Interviewer: What surface of the target does this nanobody cover?

Designer: The target is a DUF2249 domain-containing protein from Rhodanobacter. The binder lies across an alanine-rich helix and the neighbouring strand and loops. Every structure and outcome here is a computed prediction, untested by experiment.

Interviewer: The target sequence is: MSANQTFHDLRAVDAAWPEYDLRQLPCPEPMQRALAVAGALAAGQAVQVLTPQKPLPLLDVLQARGLQTCVSALPDGGVCVLIRCPDHDGPTGA

The starting binder is: QVQLQESGGGLVQPGGSLRLSCAASGDLSWVYRMGWYRQAPGHQRELVAVKYRRAPDEYTESVKGRFTISRDNARKMVYLQMNSLKPEDTAVYYCNAEKVDRSSNTLNPNDYWGQGTQVTVSS

The predicted pose of the binder on its target:
């Protein structure tokens, strides 16, 4: 990907964000690992995690911790959860 | 790739206090928690306290109200303040950091450990 396309490539699905498939892990590992990776994100970083179903408890926790999320269905089952740390990585309640 | 160095252990009387320090170095990217574990002779290593980047501190039940974990991000230090010490707290205390392995397709956790520091509580 060239430097001239960084802004304009945001219109397409951003394949540069790493994707991790947690759908085959036993409960409760998908939630535990999603929380771990979310807790390690620096400002402006994002990951995609695939979960067996829409993880409402996970989404509630991530949003309470100031992370941005976007959920999309997968054709082969489960969902993709995009998890992004905002560009300003301040303390909780800052 | 993460190096951890404990200090501050020693001999203390029951009811006394001690402060453990853990200096972290190396590549701390993707570390999501740091904390303290302990191991007494004949026992499995057990969690004592954990500081998360984006979650409340966690303590094992037997130390709640007596131990406090804290972090100095600028100095890359994690501390364990241990008050009201009991003989049951005698153990080797280990600093731990848990890092998310981004090369893993399933985000496996990787643990890093210090060498341990002995805490002995006896009269």
């Amino acid at each position: 990907m060239s430097a001239n396309q960084t802004f304009h490539d945001l219109r397409a699905v951003d394949a540069a964000w790493p994707e991790y498939d947690l759908r085959q892990l036993p409960c409760p590992e998908p939630m535990q690992r999603a929380l771990a990776v979310a807790g390690a994100l620096a400002a402006g970083q994002a990951v995609q995690v695939l979960t067996p179903q829409k993880p409402l408890p996970l989404l509630d926790v991530l949003q309470a911790r100031g992370l941005q999320t976007c959920v999309s269905a997968l054709p082969d089952g489960g969902v993709c959860v995009l998890i992004r740390c905002p560009d300003h990585d301040g303390p909780t309640g800052a | 790739q993460v190096q951890l160095q404990e200090s501050g252990g020693g001999l203390v009387q029951p009811g006394g206090s001690l402060r453990l320090s853990c200096a972290a170095s190396g590549d701390l990217s993707w570390v999501y928690r740091m904390g303290w574990y302990r191991q007494a002779p004949g026992h499995q290593r057990e969690l004592v306290a954990v500081k998360y980047r984006r979650a409340p501190d966690e303590y094992t039940e037997s130390v709640k109200g007596r131990f406090t974990i804290s972090r100095d991000n600028a100095r890359k230090m994690v501390y364990l303040q241990m008050n009201s010490l009991k003989p049951e707290d005698t153990a080797v205390y280990y600093c731990n950091a848990e890092k998310v392995d981004r090369s893993s397709n399933t985000l496996n956790p990787n643990d890093y450990w210090g060498q341990g520091t002995q805490v002995t509580v006896s009269s």

Numbering runs sequentially along each chain, not by an antibody scheme. Each variant carries binder substitutions on the parent, the best design so far. Are Trp30→Gly, Ala55→Tyr, Thr106→Asp and Asn108→Pro likely to make it stickier?

Designer: No, likely far less sticky. In the parent, Trp30 in CDR1 covers target Val37, Ala40 and Leu41, Ala55 in CDR2 grazes target Arg65, and Thr106 and Asn108 in CDR3 hydrogen-bond to target Arg33. The variant has no reliable pose, so new contacts are unknown.

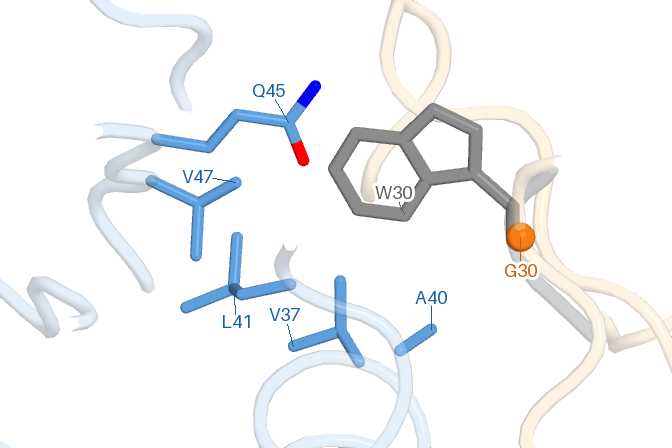
Trp30→Gly overlaid on the parent's pose near target Val37 and Leu41, with the old side chain gray, the new orange and target residues blue. The close-ups each come from a single predicted structure, whose polar contacts are dashed; the text counts only contacts that most of the models share.

Interviewer: Is Ser104→Gly with Asn105→Val an improvement or a regression?

Designer: A large predicted regression, with no dependable placement. The parent's Ser104 skims target Tyr20, and Asn105 pairs backbones with target Asp21. Flexible glycine beside branched valine may reshape CDR3.

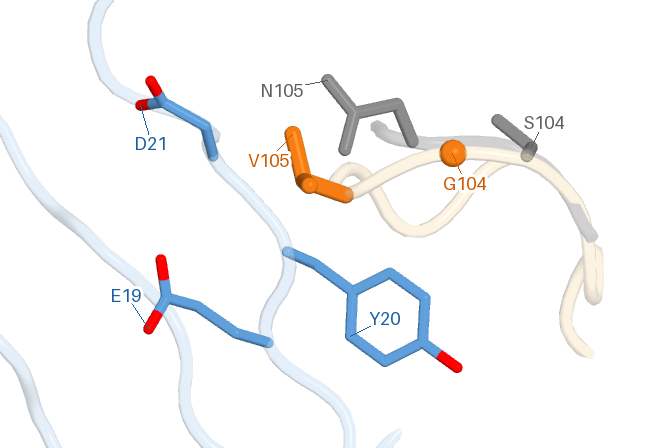
Ser104→Gly and Asn105→Val overlaid on the parent's pose near target Tyr20 and Asp21.

Interviewer: Does Val100→Ile with Leu107→Val bind more tightly?

Designer: No, far less tightly, by prediction. The parent's Val100 rests on target Ala36 and Val37, and Leu107 on target Tyr20 and Val37. Both stay hydrophobic, yet no pose settles, suggesting shape matters.

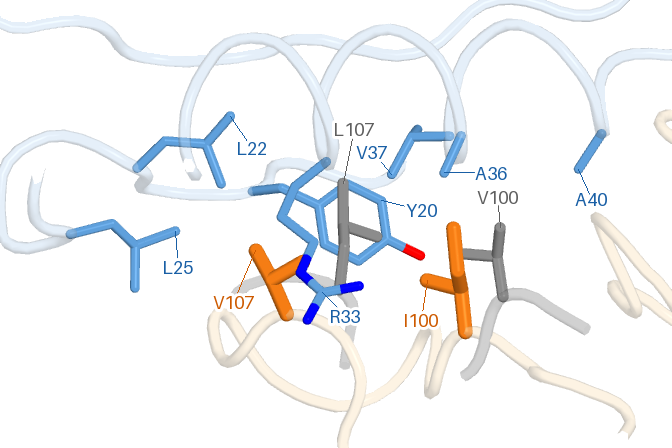
Val100→Ile and Leu107→Val near target Tyr20, Ala36 and Val37.

Interviewer: Should Val31→Leu, Tyr32→Trp, Val100→Phe and Asn105→Phe add stickiness?

Designer: No, expect much less, and no credible pose. The parent's Tyr32 lies against target Ala36, Gly39 and Ala40, with Val31 just reaching the last. All four side chains grow, perhaps crowding the interface.

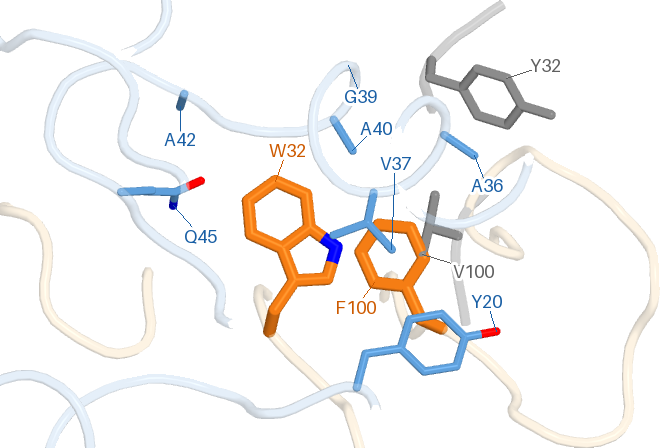
Tyr32→Trp and Val100→Phe near target Ala36, Val37 and Ala40.

Interviewer: Is Trp30→Gly with Thr106→Tyr a gain or a loss?

Designer: A large predicted loss. Trp30's ring goes, as does the threonine side chain that hydrogen-bonds to target Arg33. Without a trustworthy pose, neither can be singled out.

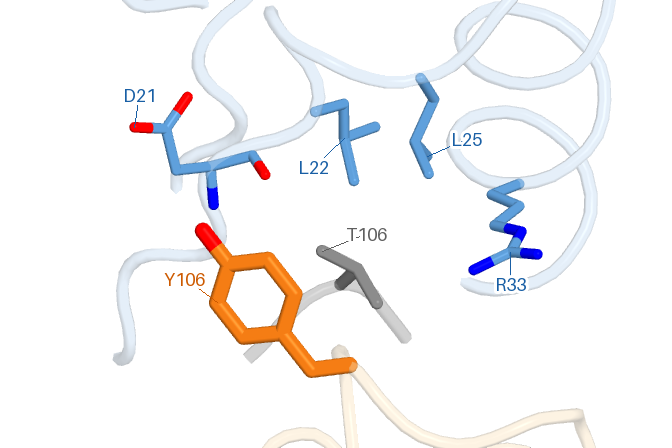
Thr106→Tyr overlaid on the parent's pose near target Leu25 and Arg33.

Interviewer: Do Ala55→Glu and Thr106→Val tighten binding?

Designer: No, modelled binding is far weaker. Valine mimics threonine's shape but lacks its hydroxyl for target Arg33. Glutamate could in principle pair with target Arg65, but no firm pose supports that.

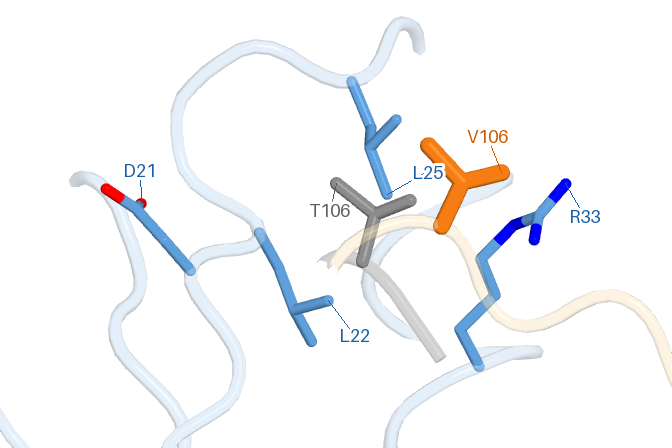
Thr106→Val near target Leu25 and Arg33.

Interviewer: Are Tyr32→Leu, Ser104→Ala, Thr106→Val and Asn108→Gly likely to be stickier?

Designer: No, likely far less sticky, with the placement uncertain. The binder gives up an aromatic ring on the target helix and both side chains that hydrogen-bond to target Arg33.

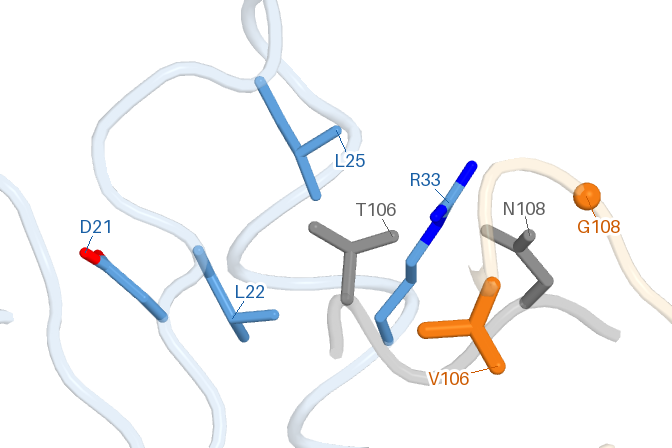
Thr106→Val and Asn108→Gly overlaid on the parent's pose near target Arg33.

Interviewer: Is Thr106→Tyr with Pro109→Leu an improvement or a regression?

Designer: A predicted improvement, and the new parent. Tyr106 loses threonine's side-chain bond but still touches target Leu25 and bonds through its backbone to target Arg33. Where Pro109 only brushed that arginine, Leu109 packs against it and target Ala36. Arginine's nonpolar stem suits leucine, which may offset this loss and that of binder Asn105's backbone pairing.

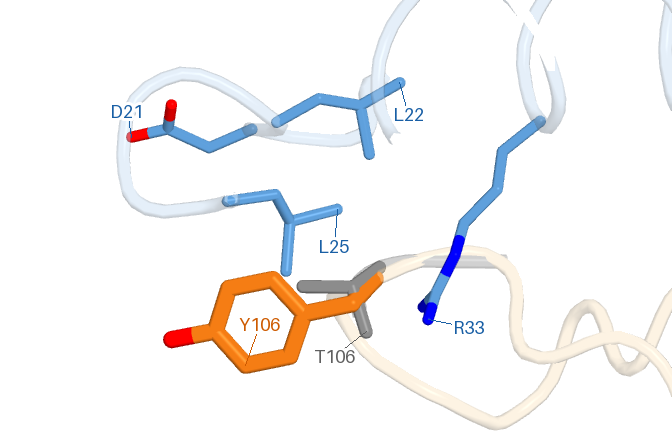
Thr106→Tyr near target Leu25 and Arg33.

Interviewer: Does Trp30→Gly with Asn108→Pro bind more tightly?

Designer: Yes, more tightly in the prediction, so both carry forward. Gly30 hardly reaches target Ala40, and Pro108 cannot donate asparagine's hydrogen bond to target Arg33. Binder Arg54 also loses its bond to target Arg65, and Tyr106 leaves target Leu25. However, binder Arg102 now packs on target Val37 and Leu107 on target Arg33, so CDR3 may seat better. Both substitutions appeared in weaker variants, so context evidently matters.

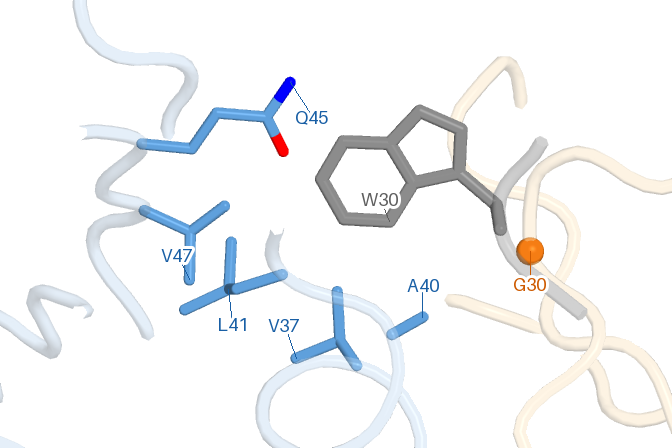
Trp30→Gly near target Val37, Ala40 and Leu41.

Interviewer: Should Gly30→His, Tyr32→Ser, Ala55→Asn and Val100→Pro make it stickier?

Designer: No, likely much less sticky, and no pose is convincing. The parent's Tyr32 and Val100 cover the target helix, while Ala55 now sits against target Arg65. Serine and proline may cover that nonpolar helix face poorly.

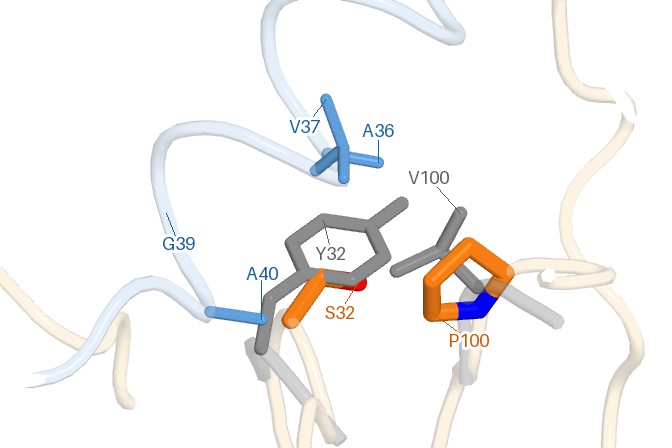
Tyr32→Ser and Val100→Pro overlaid on the parent's pose near target Ala36 and Val37.

Interviewer: Is Tyr106→Pro with Leu107→Gly a step forward or back?

Designer: A long step back, as predicted, with no stable placement. Glycine removes the side chain nestled among target Tyr20, Leu22, Arg33 and Val37, and proline may distort the backbone that bonds to target Arg33.

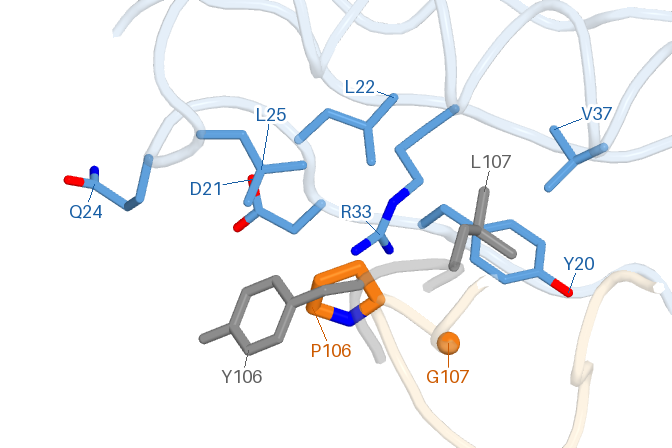
Tyr106→Pro and Leu107→Gly near target Tyr20, Leu22, Arg33 and Val37.

Interviewer: Do Arg102→Val, Ser104→Tyr, Leu107→Trp and Leu109→Tyr give tighter binding?

Designer: No, computed binding is far weaker and the pose unresolved. The parent's Arg102 bonds through its backbone to target Tyr20, and its two leucines flank target Arg33. Three new rings may be too bulky here.

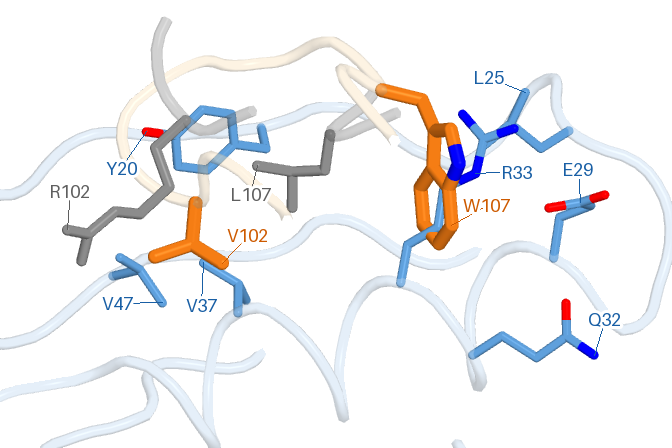
Arg102→Val and Leu107→Trp overlaid on the parent's pose near target Tyr20 and Val37.

Interviewer: Are Tyr32→Gly, Arg53→Pro, Arg54→Pro and Leu109→Asp likely to add stickiness?

Designer: No, likely far less, without a reliable pose. The parent's Arg53 and Arg54 hydrogen-bond to the backbone of target Ala40 and Leu41. Proline cannot donate such bonds, and the other substitutions strip packing from the target helix.

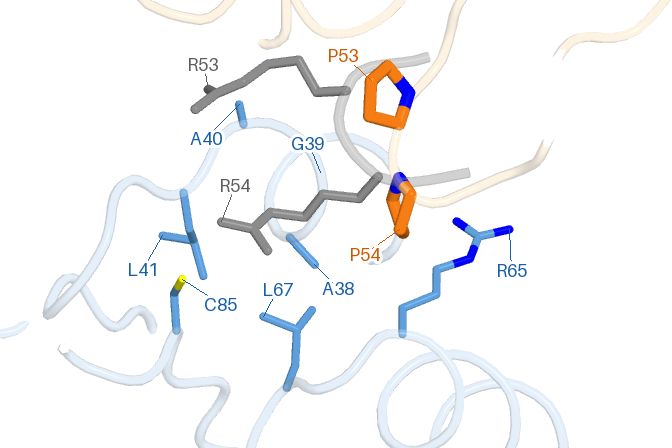
Arg53→Pro and Arg54→Pro overlaid on the parent's pose near target Ala40 and Leu41.

Interviewer: Do Tyr32→His, Ser104→Gly, Tyr106→Leu and Leu109→Phe amount to an improvement or a regression?

Designer: A large predicted regression. Binder positions 32 and 109 both meet target Ala36, where a more polar ring or a bulkier side chain might fit badly. With no clear pose, that remains conjecture.

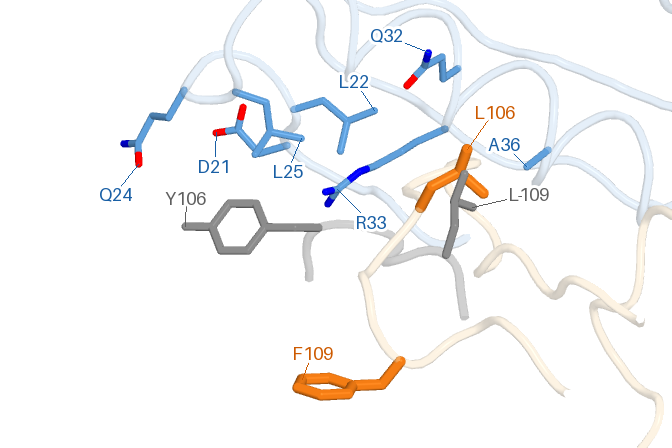
Tyr106→Leu and Leu109→Phe overlaid on the parent's pose near target Arg33 and Ala36.

Interviewer: With Arg53→Leu, Ala55→Gly, Arg102→Tyr and Leu107→Trp, is binding tighter?

Designer: No, it is predicted to be far looser, with no settled placement. Leucine cannot make Arg53's side-chain bond to target Ala40, glycine loses the methyl against target Arg65, and tryptophan may overfill Leu107's niche.

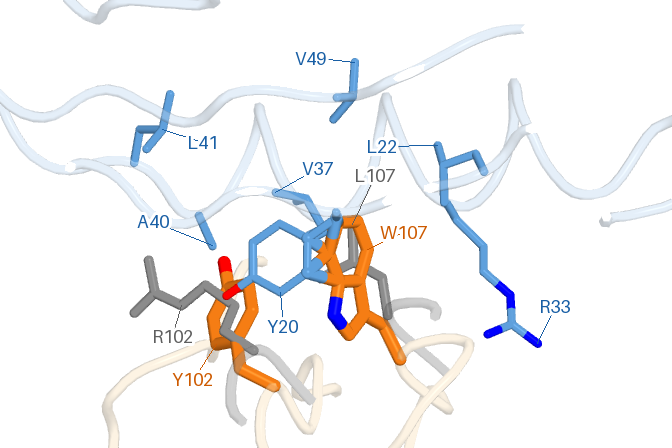
Arg102→Tyr and Leu107→Trp near target Tyr20, Leu22 and Val37.

Interviewer: Should Val100→Ile, Arg102→Leu, Asn105→Asp and Tyr106→Asp be stickier?

Designer: No, likely far less sticky, although a pose forms. Ile100 keeps valine's contacts, Asp105 regains backbone pairing with target Asp21, and Asp106 adds a salt bridge to target Arg33. Binder position 102 loses target Val37, and binder Tyr32 loses target Gly39. These contacts don't explain so large a drop.

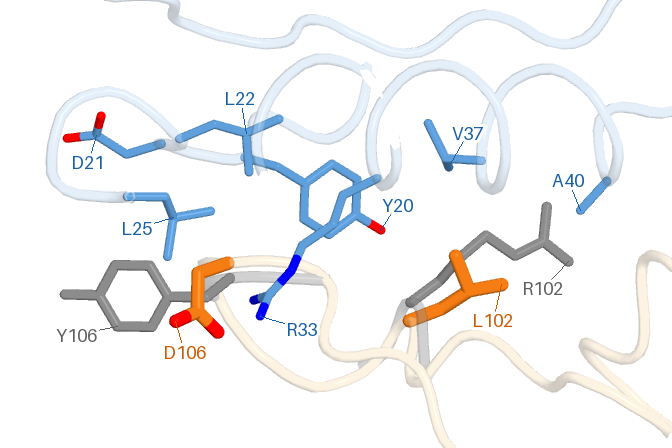
Arg102→Leu and Tyr106→Asp near target Tyr20, Arg33 and Val37.

Interviewer: Are Arg53→Leu, Arg54→Leu, Asn105→Gln and Leu107→Trp a gain or a loss?

Designer: A large predicted loss, and no pose holds. Both CDR2 side chains that hydrogen-bond to the target backbone become nonpolar, and tryptophan again replaces Leu107. Either could contribute.

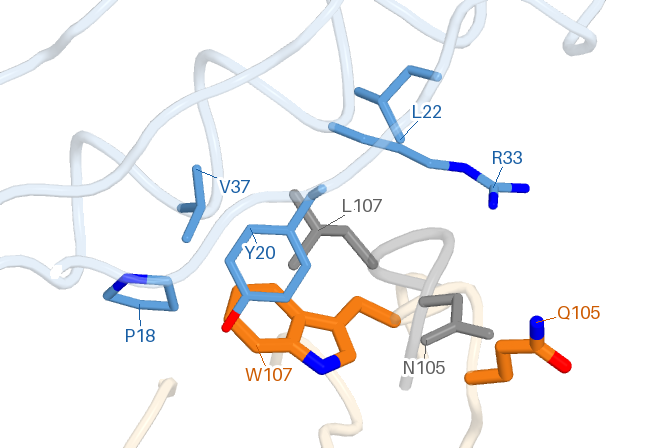
Asn105→Gln and Leu107→Trp overlaid on the parent's pose near target Tyr20 and Leu22.

Interviewer: Does Gly30→Phe with Leu107→Met bind more tightly?

Designer: No, far less tightly in the model, which finds no secure pose. Phenylalanine restores bulk near target Ala40, possibly obstructing CDR3, while flexible methionine may fit beside target Val37 less snugly than leucine.

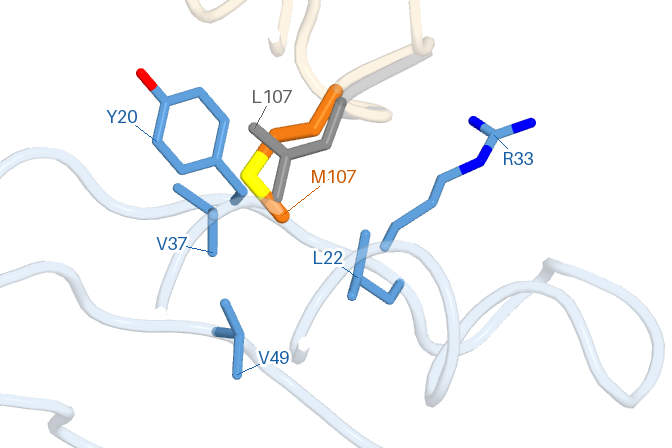
Leu107→Met near target Tyr20, Leu22 and Val37.

Interviewer: Are Arg54→Tyr, Glu98→Gln, Arg102→Leu and Asn105→Pro likely to make it stickier?

Designer: Yes, likely stickier, and all four are kept. Arg54 touched target Leu67 and bonded to the backbone of target Leu41. Tyr54 does both and also packs against target Gly39, Leu41, Arg65, Cys85 and Pro91. A ring with a hydroxyl plausibly suits this largely nonpolar patch, though no variant isolates it.

Leu102 keeps the backbone bond to target Tyr20 but leaves target Val37. Position 105 still only skims the target, and 98 makes no lasting contact. Binder Arg53 shifts its bond from target Ala40 to Gly39, and Leu109 loses target Ala36.

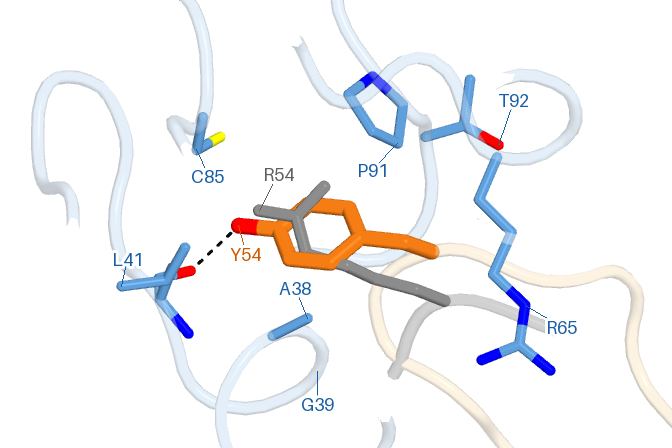
Arg54→Tyr near target Leu41, Arg65, Cys85 and Pro91.

Interviewer: Which design is best overall?

Designer: That variant, predicted to be far better than the start, with a moderately confident interface. It carries Trp30→Gly, Arg54→Tyr, Glu98→Gln, Arg102→Leu, Asn105→Pro, Thr106→Tyr, Asn108→Pro and Pro109→Leu.

Its sequence is: QVQLQESGGGLVQPGGSLRLSCAASGDLSGVYRMGWYRQAPGHQRELVAVKYRYAPDEYTESVKGRFTISRDNARKMVYLQMNSLKPEDTAVYYCNAQKVDLSSPYLPLNDYWGQGTQVTVSS

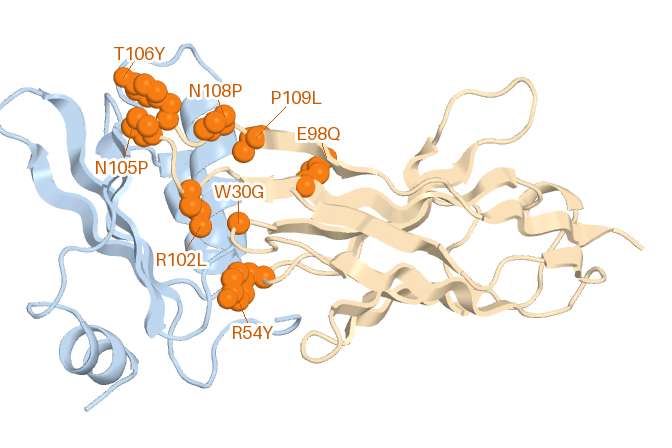
The final complex, with the target pale blue, the binder pale orange and side chains that differ from the start as orange spheres.

Interviewer: What does this target want from a binder?

Designer: The predictions favor close nonpolar packing edged by hydrogen bonds involving backbone. On the binder, that means Tyr32 and Val100 over the target helix, Leu107 among target Tyr20, Leu22, Arg33 and Val37, and Leu109 against target Arg33. CDR2 suits a donor like Arg53, tyrosine at 54 and small Ala55, while framework Asn73 bonds to target Ala94. Binder positions 102 and 106 hold target Tyr20 and Arg33 through their backbones, so loop shape probably matters there.

The predictions disfavor resizing Leu107, replacing Tyr32, Arg53 or Val100, and counting on a salt bridge to target Arg33. Because substitutions always come in groups, these preferences are inferences about combinations.